The binder covers a largely hydrophobic helix face and a neighbouring loop on the target, a Cryptosporidium protein containing an Mcm6 C-terminal winged-helix domain. All structures and binding changes described here are predictions, not measurements.

Target: MRTTNINNNTEKRISWNKYIHFSINISYRLKQLESQWNQPQSDISLIEWYIGRFILTQEIDNKQKESLINDYLDILSKVITDGIIHIVDSYNDPIDNKEIRLLKSDRLFFPQVWDCCDKSI

Starting minibinder, 66 residues: NIMNKAMAVFSTSKSKDELKRELKALLKEMEKEYKRLVAEGGDPDVIDMIAFLMDFSRAMIERLSQ

Predicted structure:
């Protein structure tokens, strides 16, 4: 289970810049792929695409990469909760038994997390 | 270019009122650029991205107006 257990970690605010940049680019990527292939995309594949395109300019070690993926999995869960994208299915990876969520684009609207985000960064 | 300007507007605004004003101005610029590219037969990927950003901007303006 890739838990997004937000165990009252309300003290750490998400950067609005980071949240909105991710939300827009992931949503557009999903719409492109849906129009080409009409297939949902796994959460991991989308995050790896995003990180490779916008974040990584140099190689990082596997531990750093895993930490970065986990950070964006947490952000992705908030994007799903805001209804910008939605889960259409899930399954467990047969190799490591981790949950993989299959995603499709959804409606475009103003994110509910605006009031909780740090707008200064 | 218009796409970089759009991302800056979405990501750096400090208040809902400021964001709404900037989005309305951005939307007018994007509508002009969209029409120009369609008329000139511009890159379809750029046209598609601008159309997406215009739809996103309209949705945000609508919500910020509530």
């Amino acid at each position: 289970m890739r838990t997004t257990n937000i165990n009252n970690n309300t003290e750490k605010r998400i950067s609005w810049n980071k949240y909105i940049h991710f939300s827009i680019n992931i949503s557009y990527r999903l719409k492109q792929l849906e129009s080409q292939w009409n297939q949902p995309q796994s959460d991991i594949s989308l995050i790896e695409w995003y990180i490779g395109r916008f974040i990584l300019t140099q190689e990082i070690d596997n531990k750093q990469k895993e930490s970065l993926i986990n950070d964006y999995l947490d952000i992705l869960s908030k994007v799903i909760t805001d209804g910008i994208i939605h889960i259409v299915d899930s399954y467990n990876d047969p190799i490591d038994n981790k949950e993989i969520r299959l995603l499709k684009s959804d409606r475009l609207f103003f994110p509910q997390v605006w009031d909780c985000c740090d707008k200064s960064i | 270019n218009i796409m970089n300007k759009a991302m800056a507007v979405f990501s750096t605004s400090k208040s809902k009122d400021e964001l709404k004003r900037e989005l309305k101005a951005l939307l007018k610029e994007m509508e002009k650029e969209y029409k120009r590219l369609v008329a000139e037969g511009g890159d379809p990927d750029v046209i598609d991205m601008i159309a997406f950003l215009m739809d996103f901007s309209r949705a945000m303006i609508e919500r910020l107006s509530q």

Binder helices 1 and 3 lie against target I20, I24 and Y28, while helix 2 meets target W114 and D115. Each variant is compared with the reference, the best design so far.

## Variant 1

Q: What do the binder swaps S13P and D45E do?

A: They are predicted to be deleterious. Loop residue 13 trades a faint contact with target W114 for others at K119 and S120, while E45 gains a backbone hydrogen bond with target Y28. Proline's rigidity may outweigh that gain.

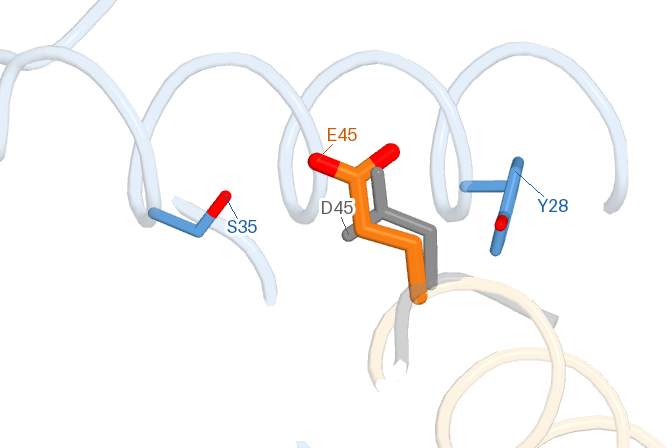
D45E near target Y28 and S35, with the old side chain gray, the new orange and target residues blue. Each close-up shows one of several predicted models, with close polar atoms joined by dashes; some don't hold up in repeat predictions, and the text doesn't count them.

## Variant 2

Q: How do D48F and F56Y fare on helix 3?

A: The predicted effect is neutral. Residue 48, once peripheral, now rests on target Y28, K31, Q32 and S35, but residue 56 loses target I20. Gain and loss may cancel, and the reference stays.

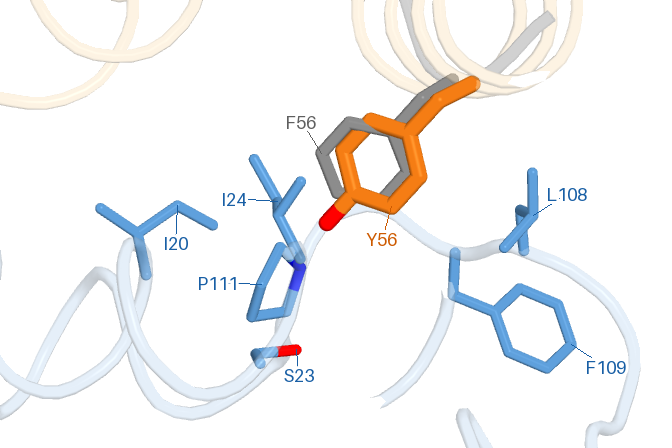
F56Y among target I20, I24 and L108.

## Variant 3

Q: What about M49Y with F52K?

A: This pair is predicted to be strongly deleterious, with no reliable binding arrangement. In the reference, both residues lean on target Y28, and F52 also covers target S27, K31 and L108. Burying a charge beside target K31 is probably costly.

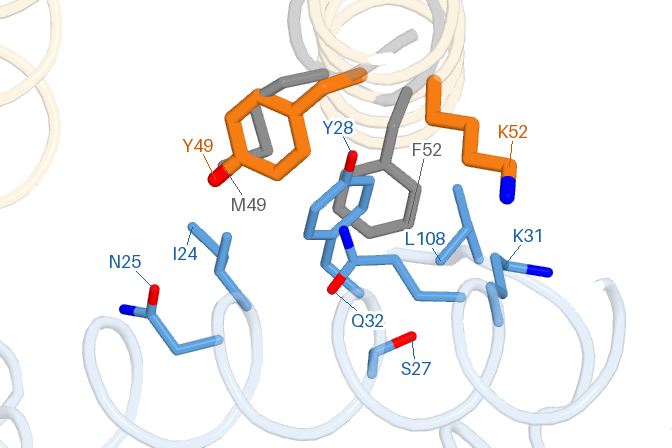
F52K and M49Y overlaid on the reference pose, near target Y28 and K31.

## Variant 4

Q: And if F52K comes with R63E?

A: Again the prediction is strongly deleterious, and the binder cannot be placed with confidence. The shared lysine is a suspect, though reversing the charge of R63, which lies on target F110 in the reference, may contribute.

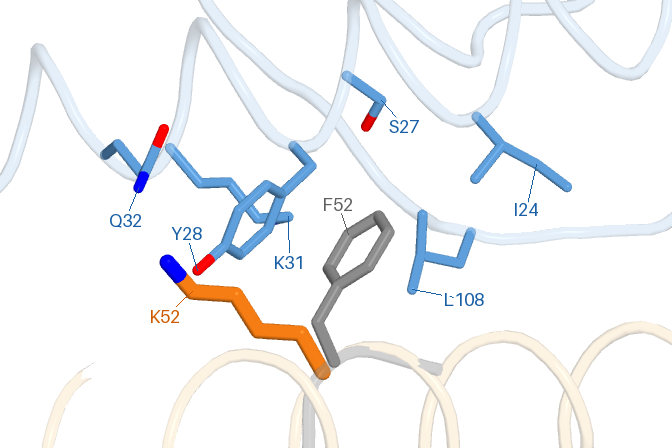
F52K overlaid on the reference pose, beside target S27, Y28 and K31.

## Variant 5

Q: What follows from S13G and F52Y?

A: Together they are predicted to be deleterious. Y52 hydrogen-bonds to target S27 but loses L108, and G13 gives up a light touch on target W114. The binder shifts, perhaps through the extra hydroxyl or a looser loop.

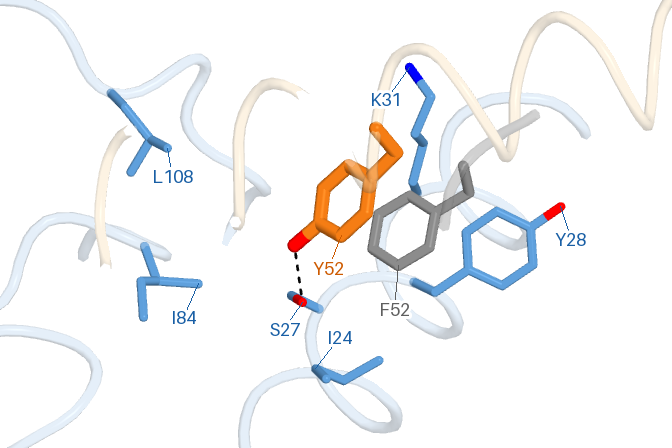
F52Y beside target S27, Y28 and L108.

## Variant 6

Q: What happens with two valines, F10V and M49V?

A: The predicted result is strongly deleterious, leaving the complex uncertain. In the reference, F10 covers target I20 and I24, and M49 meets target Y28. Short, branched valines may reduce both reach and helix stability.

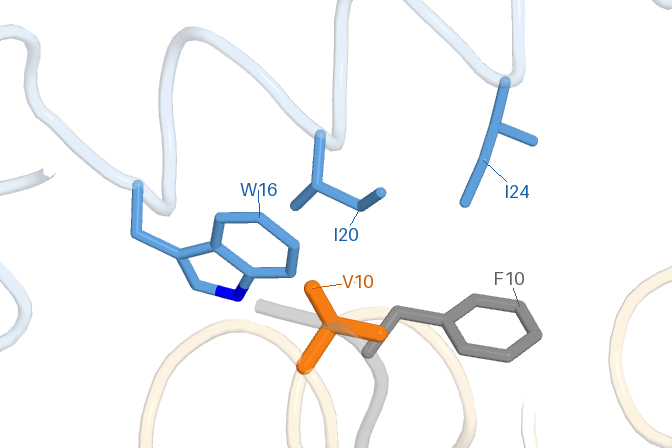
F10V overlaid on the reference pose, near target W16, I20 and I24.

## Variant 7

Q: How does helix 3 respond to L53K and D55E?

A: The swaps are predicted to be strongly deleterious, and no dependable pose emerges. L53 and D55 only graze target I24 and L108 respectively, so contacts explain little. Lysine might disturb the binder's own core.

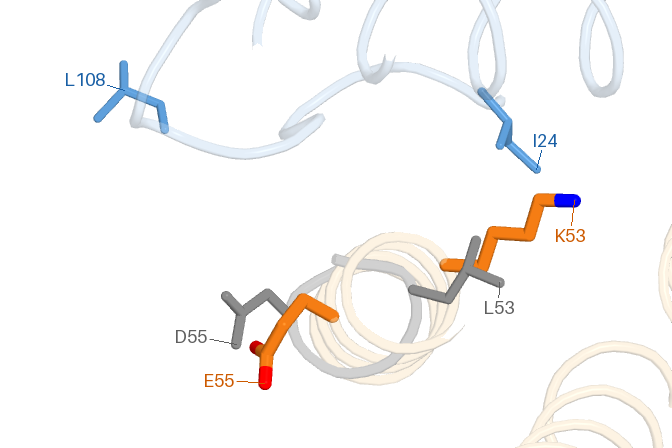
L53K and D55E near target I24 and L108.

## Variant 8

Q: What do D48R and F52Q bring?

A: They are predicted to be strongly deleterious, with the binder's placement unresolved. Glutamine removes the ring lying on target Y28, and arginine, replacing a marginal contact there, may repel target K31.

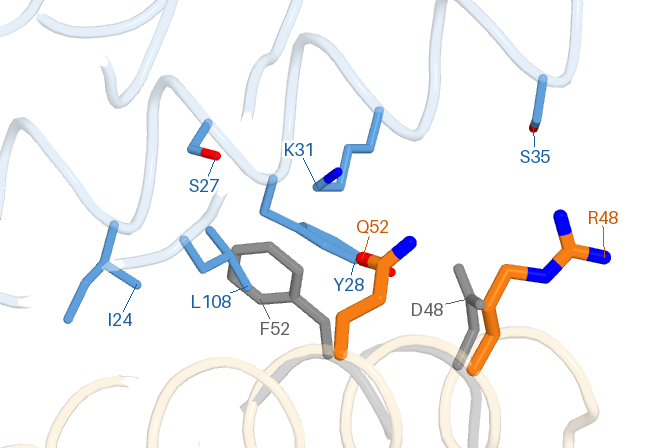
F52Q and D48R overlaid on the reference pose, near target Y28 and K31.

## Variant 9

Q: Where do D48Y and L53M lead?

A: The variant is predicted to be deleterious. Y48 gains packing on target Y28 and K31, while M53, like leucine, only brushes target I24. Binder A59 loses target L108, but the contacts offer no clear cause.

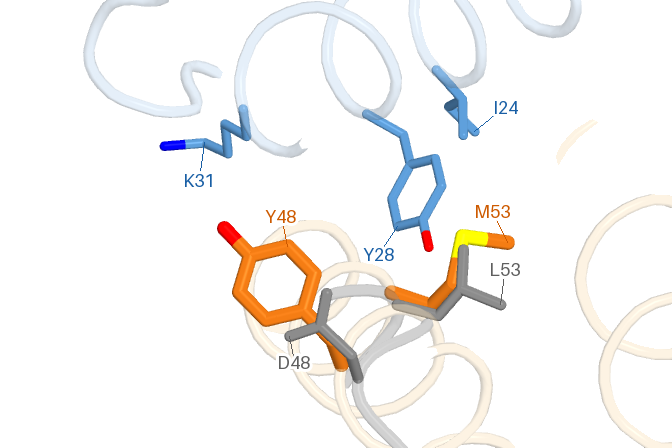
D48Y and L53M beside target I24, Y28 and K31.

## Variant 10

Q: What comes of S11M with F52H?

A: This pair is predicted to be beneficial and becomes the reference. M11 trades serine's hydrogen bond to target N17 for packing that spans N17 and H21, plus a backbone hydrogen bond with target K119. H52 loses target L108 but keeps a flat ring against S27, Y28 and K31, hydrogen-bonding to target S27, K31 and the backbone of I24 and Y28. Either swap could supply the gain.

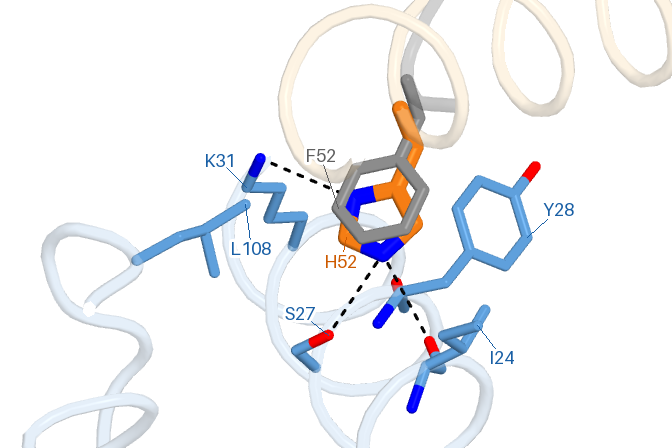
F52H among target I24, S27, Y28 and K31.

## Variant 11

Q: How do L19N and R63L affect this reference?

A: They are predicted to be strongly deleterious. Residue 19 lets go of target W114, and residue 63 of target F109, F110 and P111. The binder moves, and its K16 loses the salt bridge to target D115. Polar asparagine probably suits the tryptophan less than leucine does.

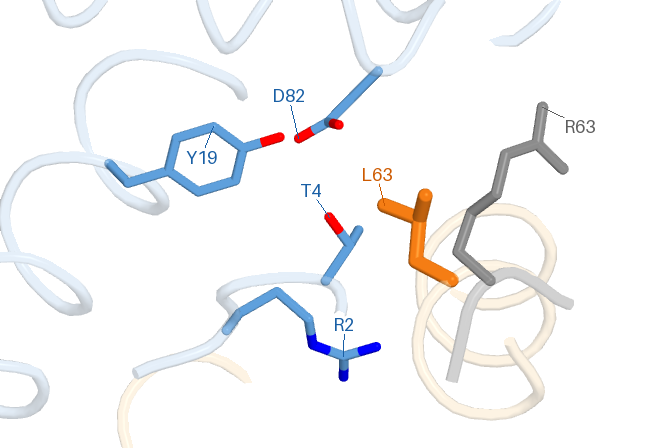
R63L, with the old binder overlaid on the new pose, and target R2, T4, Y19 and D82.

## Variant 12

Q: What is the effect of K16A and D55L?

A: It is predicted to be deleterious. L55 gains packing on target F109, but A16 loses both target W114 and the D115 salt bridge. The binder shifts, and its L19 also leaves target W114. The new hydrophobic contact seems insufficient compensation.

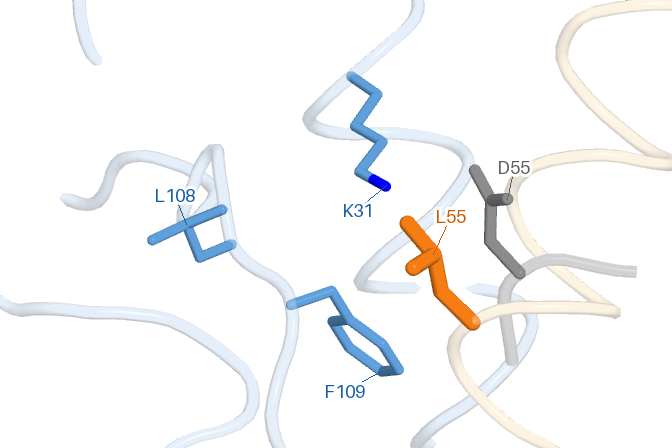
D55L near target K31, L108 and F109.

## Variant 13

Q: What about F10L with S13T?

A: These swaps are predicted to be neutral and are not kept. L10 retains the backbone hydrogen bond with target W16 but loses I20 and I24. New packing, of T13 on target K119 and M11 on target I20, may compensate.

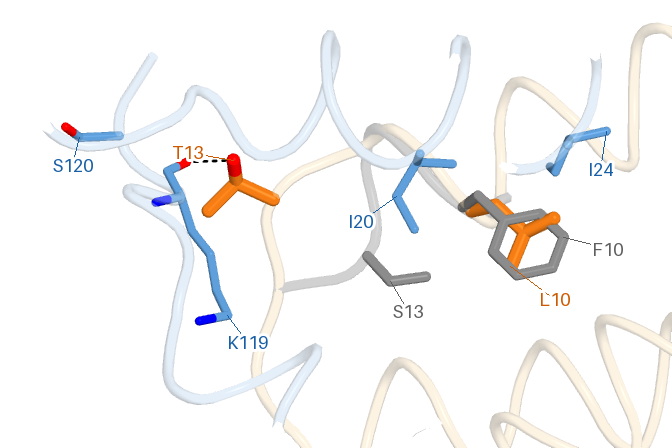
F10L and S13T with target I20, I24 and K119.

## Variant 14

Q: How do F10Y and the reversion H52F fare?

A: They are predicted to be beneficial, and both carry forward. Y10 preserves phenylalanine's contacts with target W16, I20 and I24. F52 gives up histidine's hydrogen bonds and adds packing on target I24. Elsewhere, binder M3 reaches target I24, and binder R63 hydrogen-bonds to the backbone of target P111. Fuller hydrophobic coverage may help, though neither swap is tested alone.

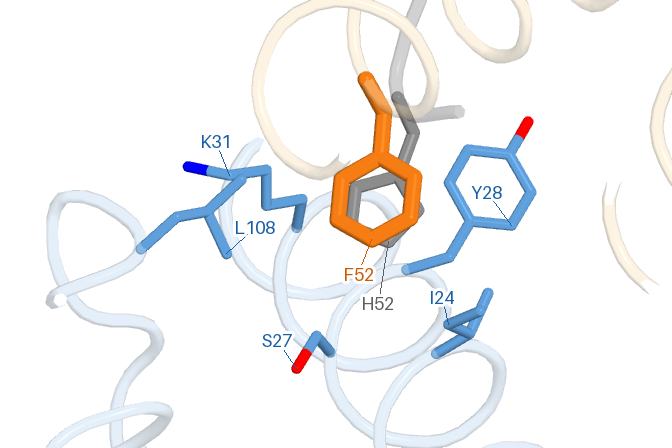
H52F among target I24, S27, Y28 and K31.

## Variant 15

Q: What do S15G and F56K do?

A: The prediction is strongly deleterious, without a trustworthy pose. In the reference, S15 merely skims target W114, whereas F56 sits on target I20 and I24. A charge against those isoleucines seems the likelier cause.

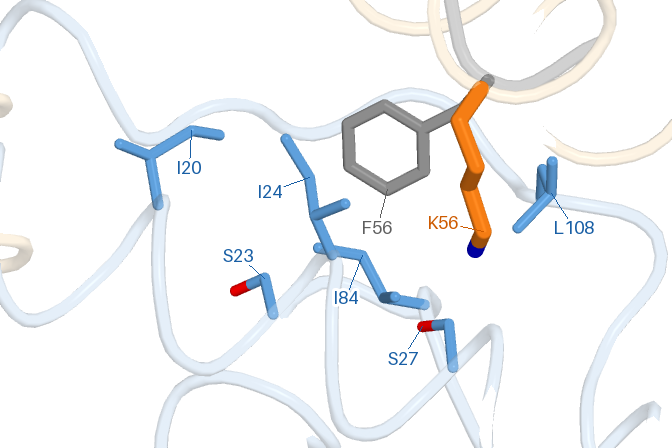
F56K overlaid on the reference pose, near target I20 and I24.

## Variant 16

Q: What happens with two tryptophans, F52W and A59W?

A: They are predicted to be strongly deleterious. W52 keeps phenylalanine's partners, and W59 reaches target L108, F109 and F110, where alanine has no lasting contact. The contacts do not explain the result, though crowding is possible.

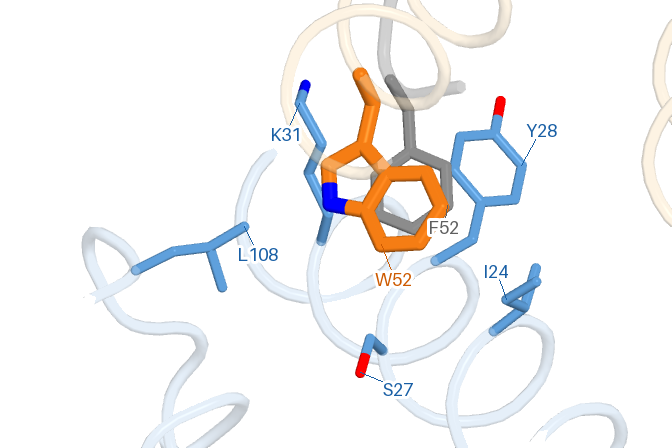
F52W beside target I24, Y28 and K31.

## Variant 17

Q: How does M11Q with R63S compare?

A: The pair is predicted to be neutral, so the reference stands. Q11 loses target H21 but hydrogen-bonds to the backbone of target N17. S63 exchanges target P111 and Q112 for F110, and binder F56 and M60 gain packing, which may balance the losses.

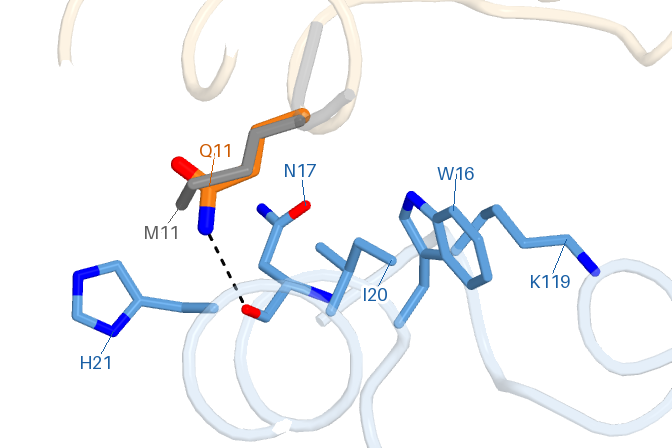
M11Q near target N17 and H21.

## What the target wants

The best design is variant 14: NIMNKAMAVYMTSKSKDELKRELKALLKEMEKEYKRLVAEGGDPDVIDMIAFLMDFSRAMIERLSQ

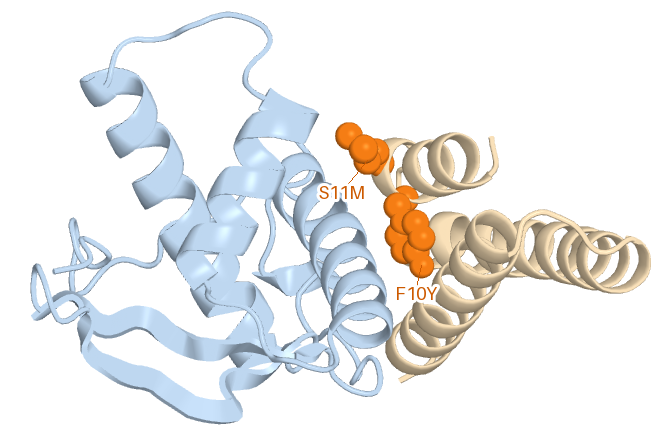
The final complex, with the target pale blue, the binder pale orange and the swaps F10Y and S11M as orange spheres.

This design has a confidently modelled interface and is predicted to be far better than the start. Because position 52 returns to phenylalanine, the net gain belongs jointly to F10Y and S11M.

Along the target helix, the predictions favor aromatic rings at binder positions 10 and 56 over target I20 and I24, and a compact ring at 52, phenylalanine or histidine, against target S27, Y28 and K31. Binder methionines 3, 7, 11 and 49 extend the coverage. At target W114 and D115, the predictions favor keeping the binder's hydrophobic L19 and positive K16. There is some latitude, since binder L10, Q11, Y56 and S63 each appear in neutral pairs.

The predictions disfavor variants with lysine at binder positions 52, 53 or 56, glutamine or tyrosine at 52, paired valines at 10 and 49, or paired tryptophans at 52 and 59. Every variant carries two swaps, so these preferences remain inferences for any single position.